The target was a UBC core domain-containing protein from Archaea.

Target sequence: MPLPRDLLLKRIKNEIRECKRKLKHHFVVSDPEFKKLPLEITVTLVNTPGPIWSDGRVIHKFTHKLKIIITEDYPYQTPIVRWKSPIFHPNIMPPEDGGYVCTKLLEGWSFKSNLLAFIKGLEVLLANPNPQNPFETDACTRAAEYFNKHPYNPPEIKEKKPKILRENGEDK

Starting minibinder sequence: NKNKKQKEFLDEMLDFLTKMTDSLFEMYPKARKSKKGAEIIMKIIILLLDIIDKISDELEKLQ

Modelled complex:
């Protein structure tokens, strides 16, 4: 049995606020009206590396657009994701192929209970192509062939954040 | 400064209340097996979500 609609909408609002609080400038989201299910939000992941194909090679793209669809069966079912920006990835279909994302890999990271964990799982998947089990589309199989020979090594993104201060002040 | 310490406290309170709410949502399928159990846990969850919203509002004012 799904959650009562008003309760679920309150939960989703709180989880989006948690994502904004925890992910800060890495997470940009449309402001939905919390009135109807399924709830569709547009999410932009910022400063988040992922592979795209450009001029005969893989380069890093740091801004990715996607749509998240939250149904009345949330959180007992994961959100639905549709990728909306260019991508060259064995486990993420480009938008022209429907933008499907391999949710089995996300479920293996225990993201069932909240949106924050779900977004963090997408960031990990984006940075870590899994070429052993691609979608069986031309785009995803080509990406798998490439990454089997050329492992993806995204740059580490360092952001300014509060440092953990030691009492002797070593980490300023 | 005072705003930084207050922001950290409110952030910690939000983390705590969020974990409590998550735990209650995990209990909901079992509590739903009785009408009374479902009503009680739902009332608690609604109150917690409302409190979380109010604390989030206070935190945003300190920006």
């Amino acid at each position: 049995m799904p959650l009562p609609r008003d309760l679920l909408l309150k939960r989703i609002k709180n989880e989006i606020r948690e994502c904004k609080r925890k992910l800060k400038h890495h997470f940009v989201v449309s402001d939905p009206e919390f009135k109807k299910l399924p709830l569709e939000i547009t999410v932009t992941l910022v400063n988040t590396p992922g592979p795209i194909w450009s001029d005969g090679r893989v380069i890093h793209k740091f801004t990715h657009k996607l749509k998240i669809i939250i149904t009345e069966d949330y959180p007992y079912q994961t959100p639905i994701v549709r990728w909306k920006s260019p991508i060259f990835h064995p486990n993420i279909m480009p938008p022209e192929d429907g933008g499907y994302v391999c949710t089995k890999l996300l479920e293996g990271w225990s993201f069932k209970s909240n949106l924050l964990a779900f977004i963090k799982g997408l960031e990990v998947l984006l940075a870590n192509p899994n070429p052993q089990n691609p979608f069986e589309t031309d785009a995803c199989t080509r990406a798998a062939e490439y990454f089997n020979k050329h492992p993806y090594n995204p740059p580490e993104i360092k952001e300014k954040k509060p440092k953990i201060l030691r009492e002797n002040g070593e980490d300023k | 400064n005072k705003n930084k310490k207050q922001k950290e406290f409110l952030d910690e309170m939000l983390d705590f209340l969020t974990k409590m709410t998550d735990s209650l949502f995990e209990m909901y399928p079992k509590a739903r097996k009785s009408k009374k159990g479902a009503e009680i846990i739902m009332k608690i969850i609604i109150l917690l979500l409302d409190i979380i919203d109010k604390i989030s509002d206070e935190l945003e004012k300190l920006q």

All structures and binding effects described here were inferred by computation rather than observed in experiments.

## Candidate 1: p.Asp11His

The starting design served as the reference. In its first helix, Asp11 formed salt bridges with the target's Arg21 and Lys22. The p.Asp11His variant was expected to bind more weakly than the reference. Histidine only grazed Arg21, and the binder's Asp15 also lost its salt bridge to that arginine. A largely neutral ring was probably a poor substitute for a carboxylate beside this basic patch.

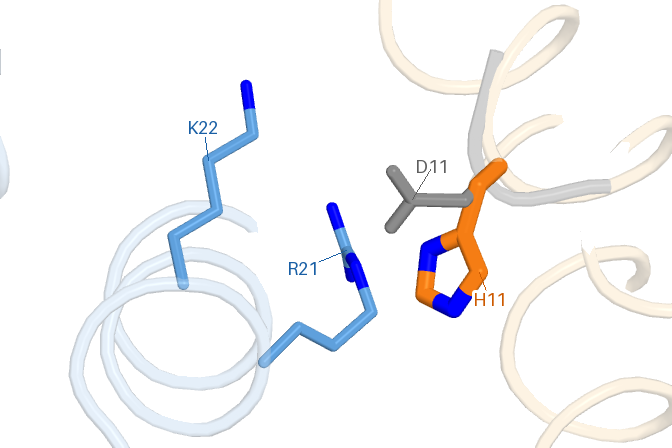
The p.Asp11His site with target Arg21 and Lys22, showing the old side chain in gray, the new one in orange and target residues in blue. Here and below, any dashes link polar atoms that lie close in one sampled model; only those that persist from model to model count as bonds in the text.

## Candidate 2: p.Glu60Leu

Glu60, near the end of the binder's second helix, formed a salt bridge with the target's Arg17. With p.Glu60Leu applied, predicted binding was greatly reduced. The binder could not be placed reliably on the target, presumably because leucine offered no charge to pair with the arginine.

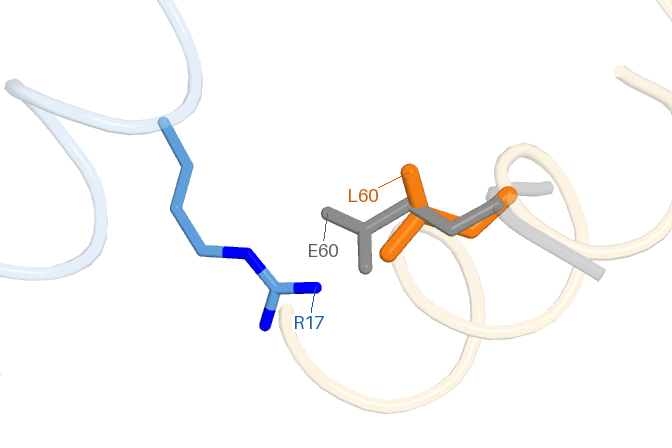
The p.Glu60Leu site with target Arg17.

## Candidate 3: p.Ser56Asp

Ser56, one turn earlier in the same helix, made only marginal contact with the target's Arg17. Due to p.Ser56Asp, the modelled interaction was severely undermined. Yet the aspartate lay against Arg17 and formed salt bridges with it and Arg21, while the binder's Glu26 gained contact with the target's Lys112. These contacts did not explain the decline.

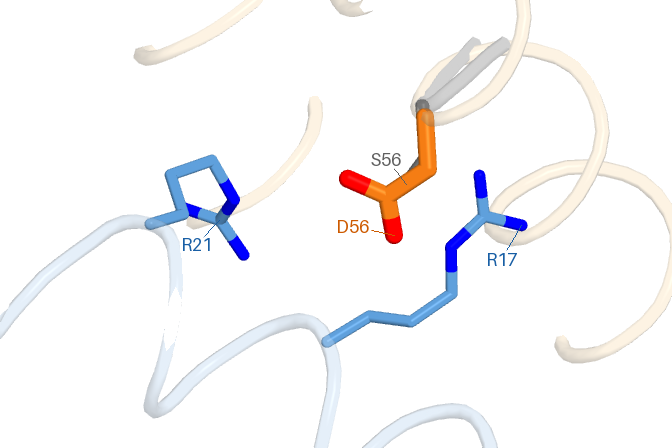
The p.Ser56Asp site with target Arg17 and Arg21.

## Candidate 4: p.Leu14Glu

Leu14, in the binder's first helix, rested against the target's Arg21. With p.Leu14Glu, computed binding suffered badly, and no dependable bound arrangement emerged. Although glutamate can pair with arginine, this position may have needed a nonpolar surface against the arginine's hydrocarbon stem.

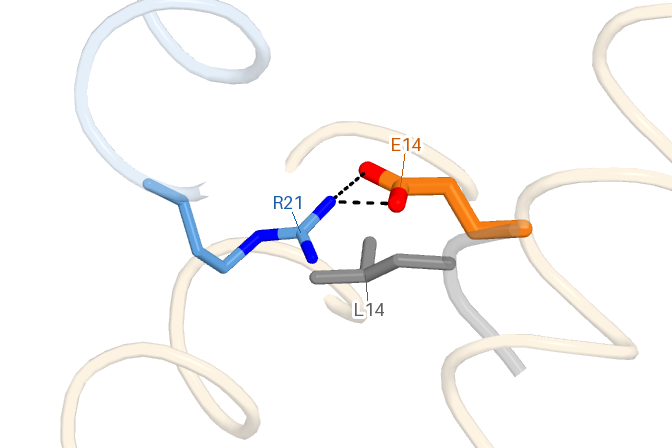
The p.Leu14Glu site with target Arg21.

## Candidate 5: p.Leu59Ile

Leu59 met the target's Arg21 from the binder's second helix. The p.Leu59Ile variant was predicted to perform worse than the reference. Isoleucine scarcely reached Arg21. It is as hydrophobic as leucine but branches closer to the backbone, so shape was the likely cause.

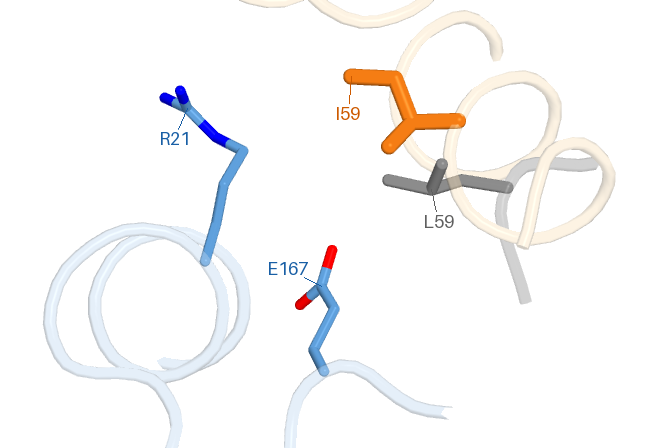
The p.Leu59Ile site with target Arg21 and Glu167.

## Candidate 6: p.Leu49Trp + p.Leu59Ile

In the binder's second helix, Leu49 nestled against the target's Lys10, Arg11 and Asn14, and Leu59 against Arg21. The double variant was expected to bind far more weakly than the reference. Its position on the target was uncertain. Since p.Leu59Ile alone had cost less, the bulky tryptophan probably added to the damage, though it was not tested separately.

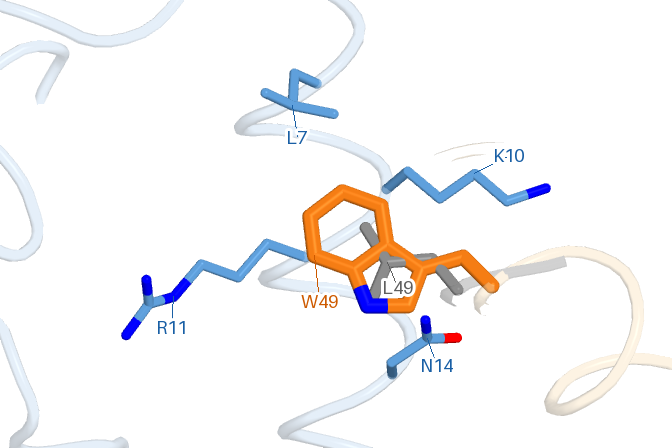
The p.Leu49Trp site with target Leu7, Lys10, Arg11 and Asn14.

## Candidate 7: p.Glu60Asp

This mutation shortened the binder's Glu60, a salt-bridge partner of the target's Arg17, by one methylene group. With p.Glu60Asp applied, predicted binding was reduced. The salt bridge survived, so the contacts gave no clear reason, but the shorter side chain may have reached the arginine less comfortably.

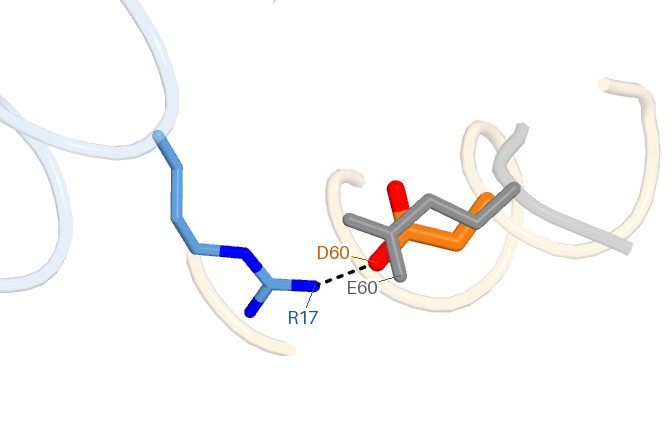
The p.Glu60Asp site with target Arg17.

## Candidate 8: p.Phe25Met

Phe25, in the binder's first helix, lay across the target's Leu3, Leu7 and Arg11. Due to p.Phe25Met, the computed interaction was greatly weakened, and no reliable complex was obtained. A slender, flexible methionine probably could not cover this largely hydrophobic surface as the broad, rigid ring had.

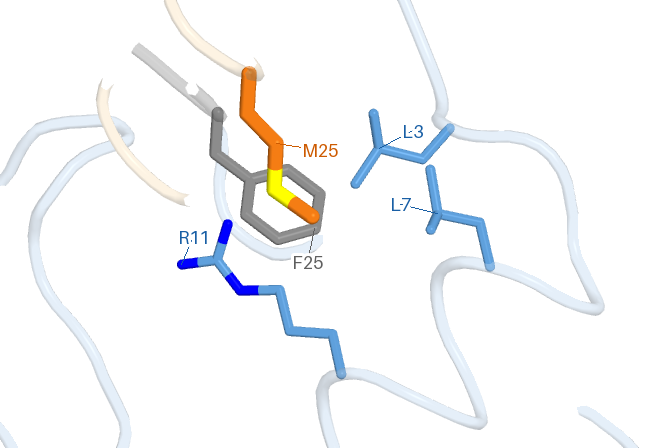
The p.Phe25Met site with target Leu3, Leu7 and Arg11.

## Candidate 9: p.Glu60Phe

Here an aromatic ring replaced the binder carboxylate that paired with the target's Arg17. With p.Glu60Phe, predicted binding suffered heavily. As with leucine, the binder had no well-defined placement. Aromatic rings can stack on arginine, but that apparently did not compensate for the missing charge.

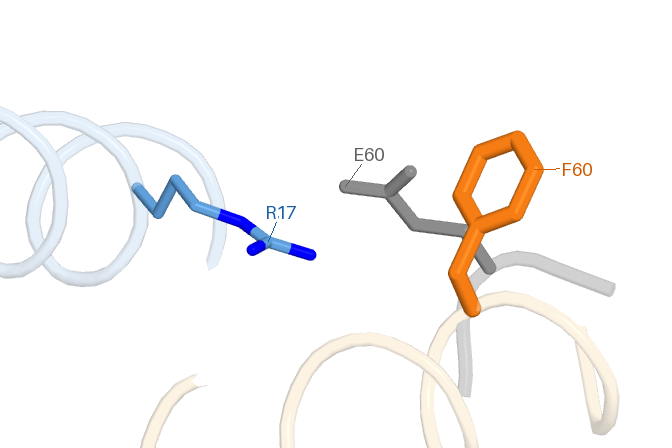
The p.Glu60Phe site with target Arg17.

## Candidate 10: p.Glu60His

The binder's Glu60, with its salt bridge to the target's Arg17, was next exchanged for a polar ring. In the predictions, p.Glu60His performed worse than the reference. Histidine made no persistent contact with the target, and the binder's Leu49 lost touch with the target's Arg11. The penalty was milder than for leucine or phenylalanine, suggesting that polarity helped but could not replace glutamate's charge and reach.

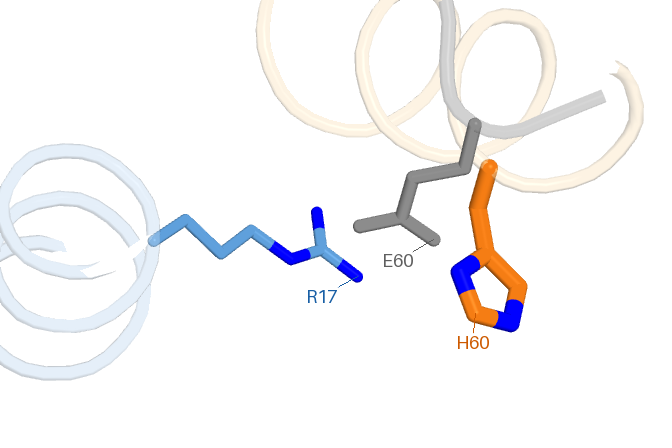
The p.Glu60His site with target Arg17.

## Candidate 11: p.Asp53Trp

Asp53, in the binder's second helix, also formed a salt bridge with the target's Arg17. The p.Asp53Trp variant was expected to bind more weakly than the reference. Tryptophan spread over the target's Lys13, Asn14 and Arg17, with a backbone hydrogen bond to the last. Elsewhere, the binder's Leu14 and Asp15 lost their hold on the target's Arg21, and the binder's Asp11 approached the like-charged target Glu18. The large indole may have gained local contact by displacing the rest of the interface.

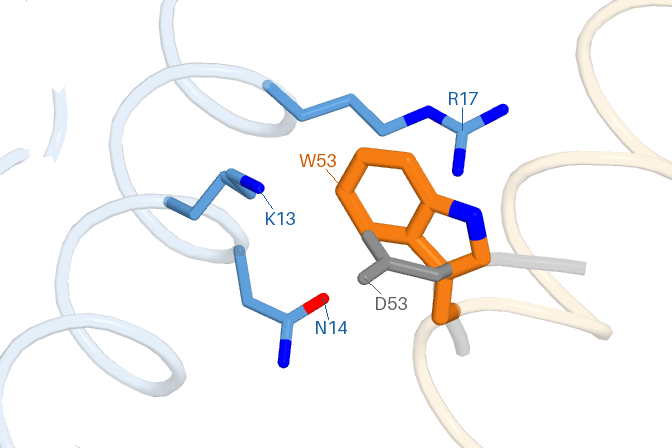
The p.Asp53Trp site with target Lys13, Asn14 and Arg17.

## Candidate 12: p.Leu14Lys

This mutation placed a positive charge at the binder's Leu14, which leaned on the target's Arg21. With p.Leu14Lys applied, predicted binding was sharply reduced, and the bound arrangement was unresolved. Repulsion from the arginine may have contributed, but glutamate had fared similarly, so loss of leucine's nonpolar packing was the simpler explanation.

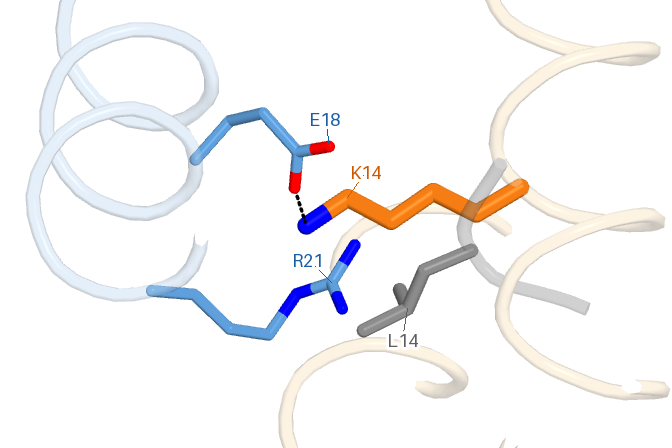
The p.Leu14Lys site with target Glu18 and Arg21.

## Candidate 13: p.Thr18Asn

Thr18, in the binder's first helix, only brushed the target's Glu18. Due to p.Thr18Asn, the modelled interaction was reinforced, and this candidate became the reference. Asparagine settled against Glu18. The binder's Asp11 gained a backbone hydrogen bond to the target's Arg21, and its Arg32 bonded to the backbone of the target's Pro2, although Leu49 lost contact with the target's Arg11. A neutral amide extending farther from the backbone plausibly suited the acidic neighbour.

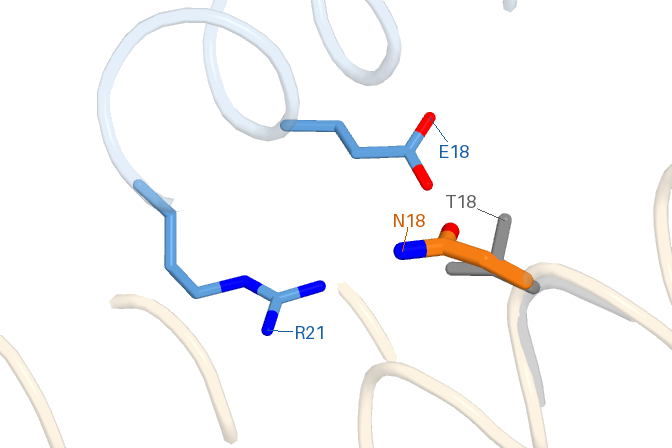
The p.Thr18Asn site with target Glu18 and Arg21.

## Candidate 14: p.Ile46Val

Ile46, in the binder's second helix, lightly touched the target's Leu7. With p.Ile46Val, predicted binding was essentially unaffected, and the reference was retained. Valine skimmed the target's Leu7 and Lys10, while the binder's Arg32 lost its hydrogen bond to Pro2. The deleted methyl group had probably contributed little.

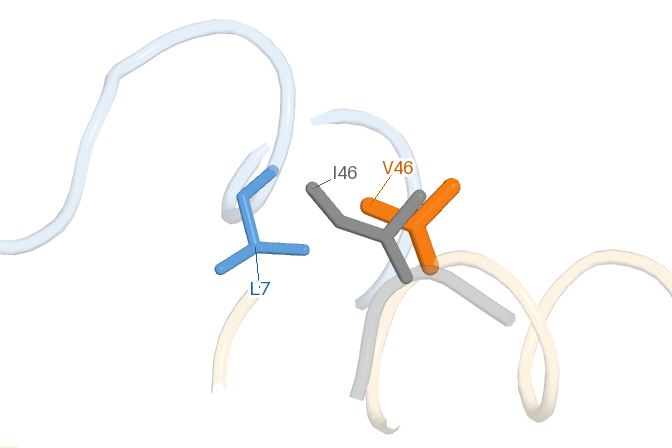
The p.Ile46Val site with target Leu7.

## Candidate 15: p.Asp53Ala + p.Glu60Met

The binder's Asp53 and Glu60 both formed salt bridges with the target's Arg17, and Asp53 added a backbone hydrogen bond. The double variant was predicted to perform far worse than the reference, and could not be positioned with confidence. Neither mutation was tested alone, but the result matched the earlier nonpolar replacements of Glu60.

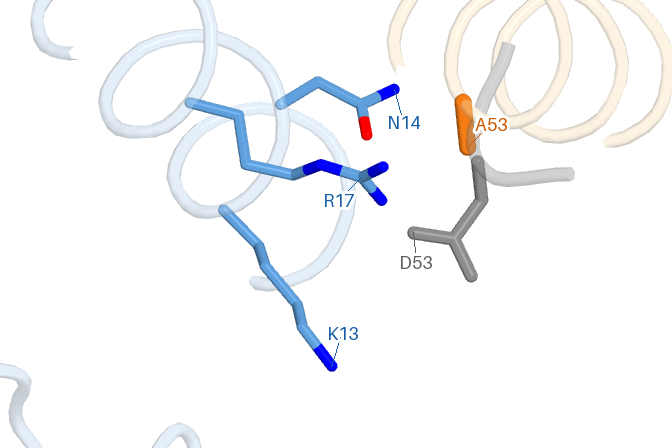
The p.Asp53Ala site with target Lys13, Asn14 and Arg17.

## Candidate 16: p.Met42Tyr + p.Asp53Phe

In the reference, Met42 of the binder's second helix touched the target's Pro4, and Asp53 was bonded to the target's Arg17. The double variant was expected to bind more tightly, and both mutations were carried into a new reference. Tyr42 covered the target's Pro4 and Leu7, while Phe53 lay along its Lys10, Lys13 and Asn14.

The binder's Asn18 gained a hydrogen bond to the target's Glu18, Tyr28 reached Leu7, and Arg32 bonded to the backbone of Met1. The binder's Asp22 lost a hydrogen bond to the target's Asn114 but escaped the like-charged Glu15. Broader packing may have outweighed the lost salt bridge, with phenylalanine perhaps easier to accommodate than tryptophan, but neither mutation could be credited individually.

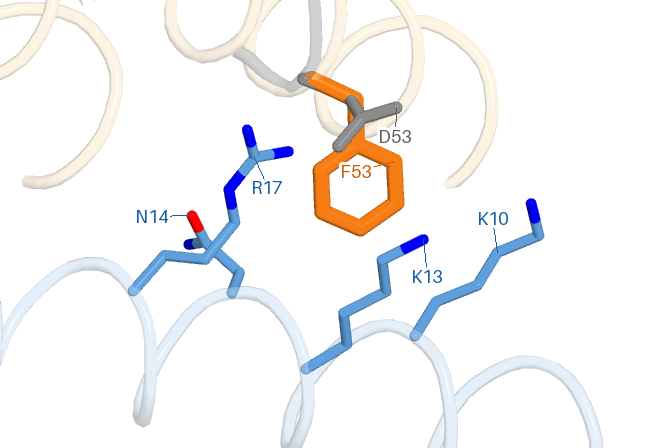
The p.Asp53Phe site with target Lys10, Lys13, Asn14 and Arg17.

## Candidate 17: p.Pro29Val

Pro29, late in the binder's first helix, rested on the target's Phe111 in the reference. With p.Pro29Val applied, predicted binding was enhanced, and the variant became the reference. Valine kept that contact, and the binder's Phe25 now reached Phe111 as well. Replacing proline restores a backbone amide hydrogen, which may have relaxed the helix while preserving a small hydrophobic side chain.

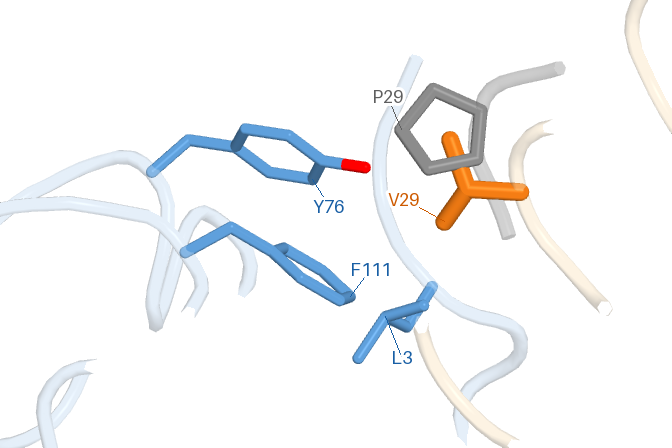
The p.Pro29Val site with target Leu3, Tyr76 and Phe111.

## Candidate 18: p.Asn1Ser + p.Ser56Thr

Asn1, at the binder's amino terminus, had no lasting contact with the target, whereas Ser56 now lay against the target's Arg17. The modelled interaction was undisturbed by these mutations, and neither was kept. Ser1 remained uninvolved and Thr56 preserved the arginine contact, consistent with conservative exchanges.

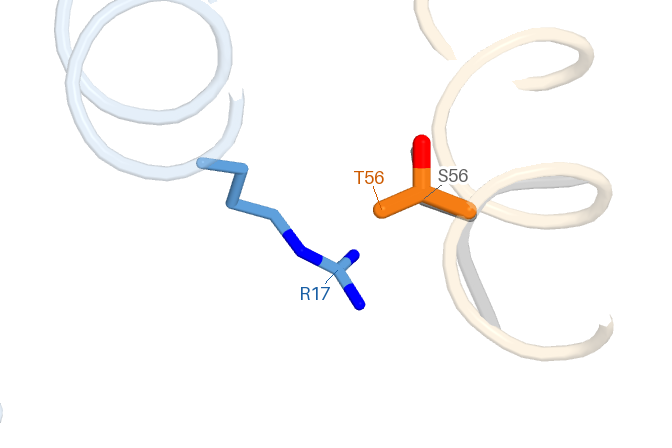
The p.Ser56Thr site with target Arg17.

## Candidate 19: p.Ser56Thr

This candidate changed only the binder's Ser56, beside the target's Arg17. With p.Ser56Thr alone, predicted binding was about the same, and the reference stood. Threonine again met Arg17. The site seemed to accept a small, neutral hydroxyl side chain, in contrast to the charged aspartate tested earlier.

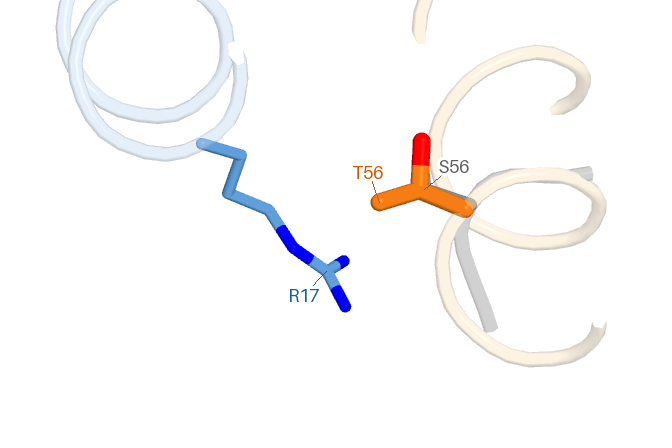
The p.Ser56Thr site with target Arg17.

## The final design and the target's preferences

The best design was candidate 17, carrying p.Thr18Asn + p.Pro29Val + p.Met42Tyr + p.Asp53Phe. It was predicted to bind far better than the starting design, with a confidently modelled interface.

Final sequence: NKNKKQKEFLDEMLDFLNKMTDSLFEMYVKARKSKKGAEIIYKIIILLLDIIFKISDELEKLQ

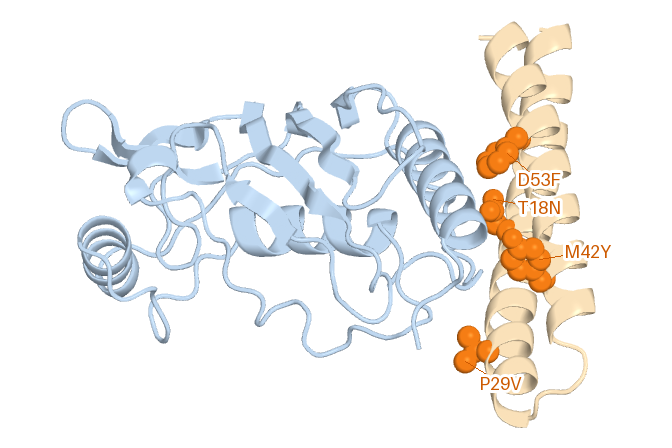
The final complex, with the target in pale blue, the binder in pale orange and side chains that differ from the start as orange spheres.

The predictions favored hydrophobic coverage of the target's Leu3, Pro4, Leu7 and Phe111, supplied by the binder's Phe25, Tyr28, Val29, Tyr42 and Ile45. Phenylalanine was preferred to methionine at position 25, and valine to proline at 29. Along the target's Lys10, Lys13 and Asn14, the favored binder residues were Leu49 and Phe53, the latter tested only together with Tyr42. Variants with tryptophan at 49 or 53 were disfavored.

The target's arginines appeared to need both charge and shape. Arg21 was best served by the binder's Asp11 and Asp15 together with leucines at 14 and 59, and Arg17 by Asp57 and a full-length glutamate at 60. The predictions also favored asparagine at binder position 18, facing the target's Glu18, and serine or threonine at 56. They argued against replacing Asp11 with histidine, putting either charge at 14, using isoleucine at 59, shortening or neutralizing Glu60, and introducing aspartate at 56, even though it formed new salt bridges.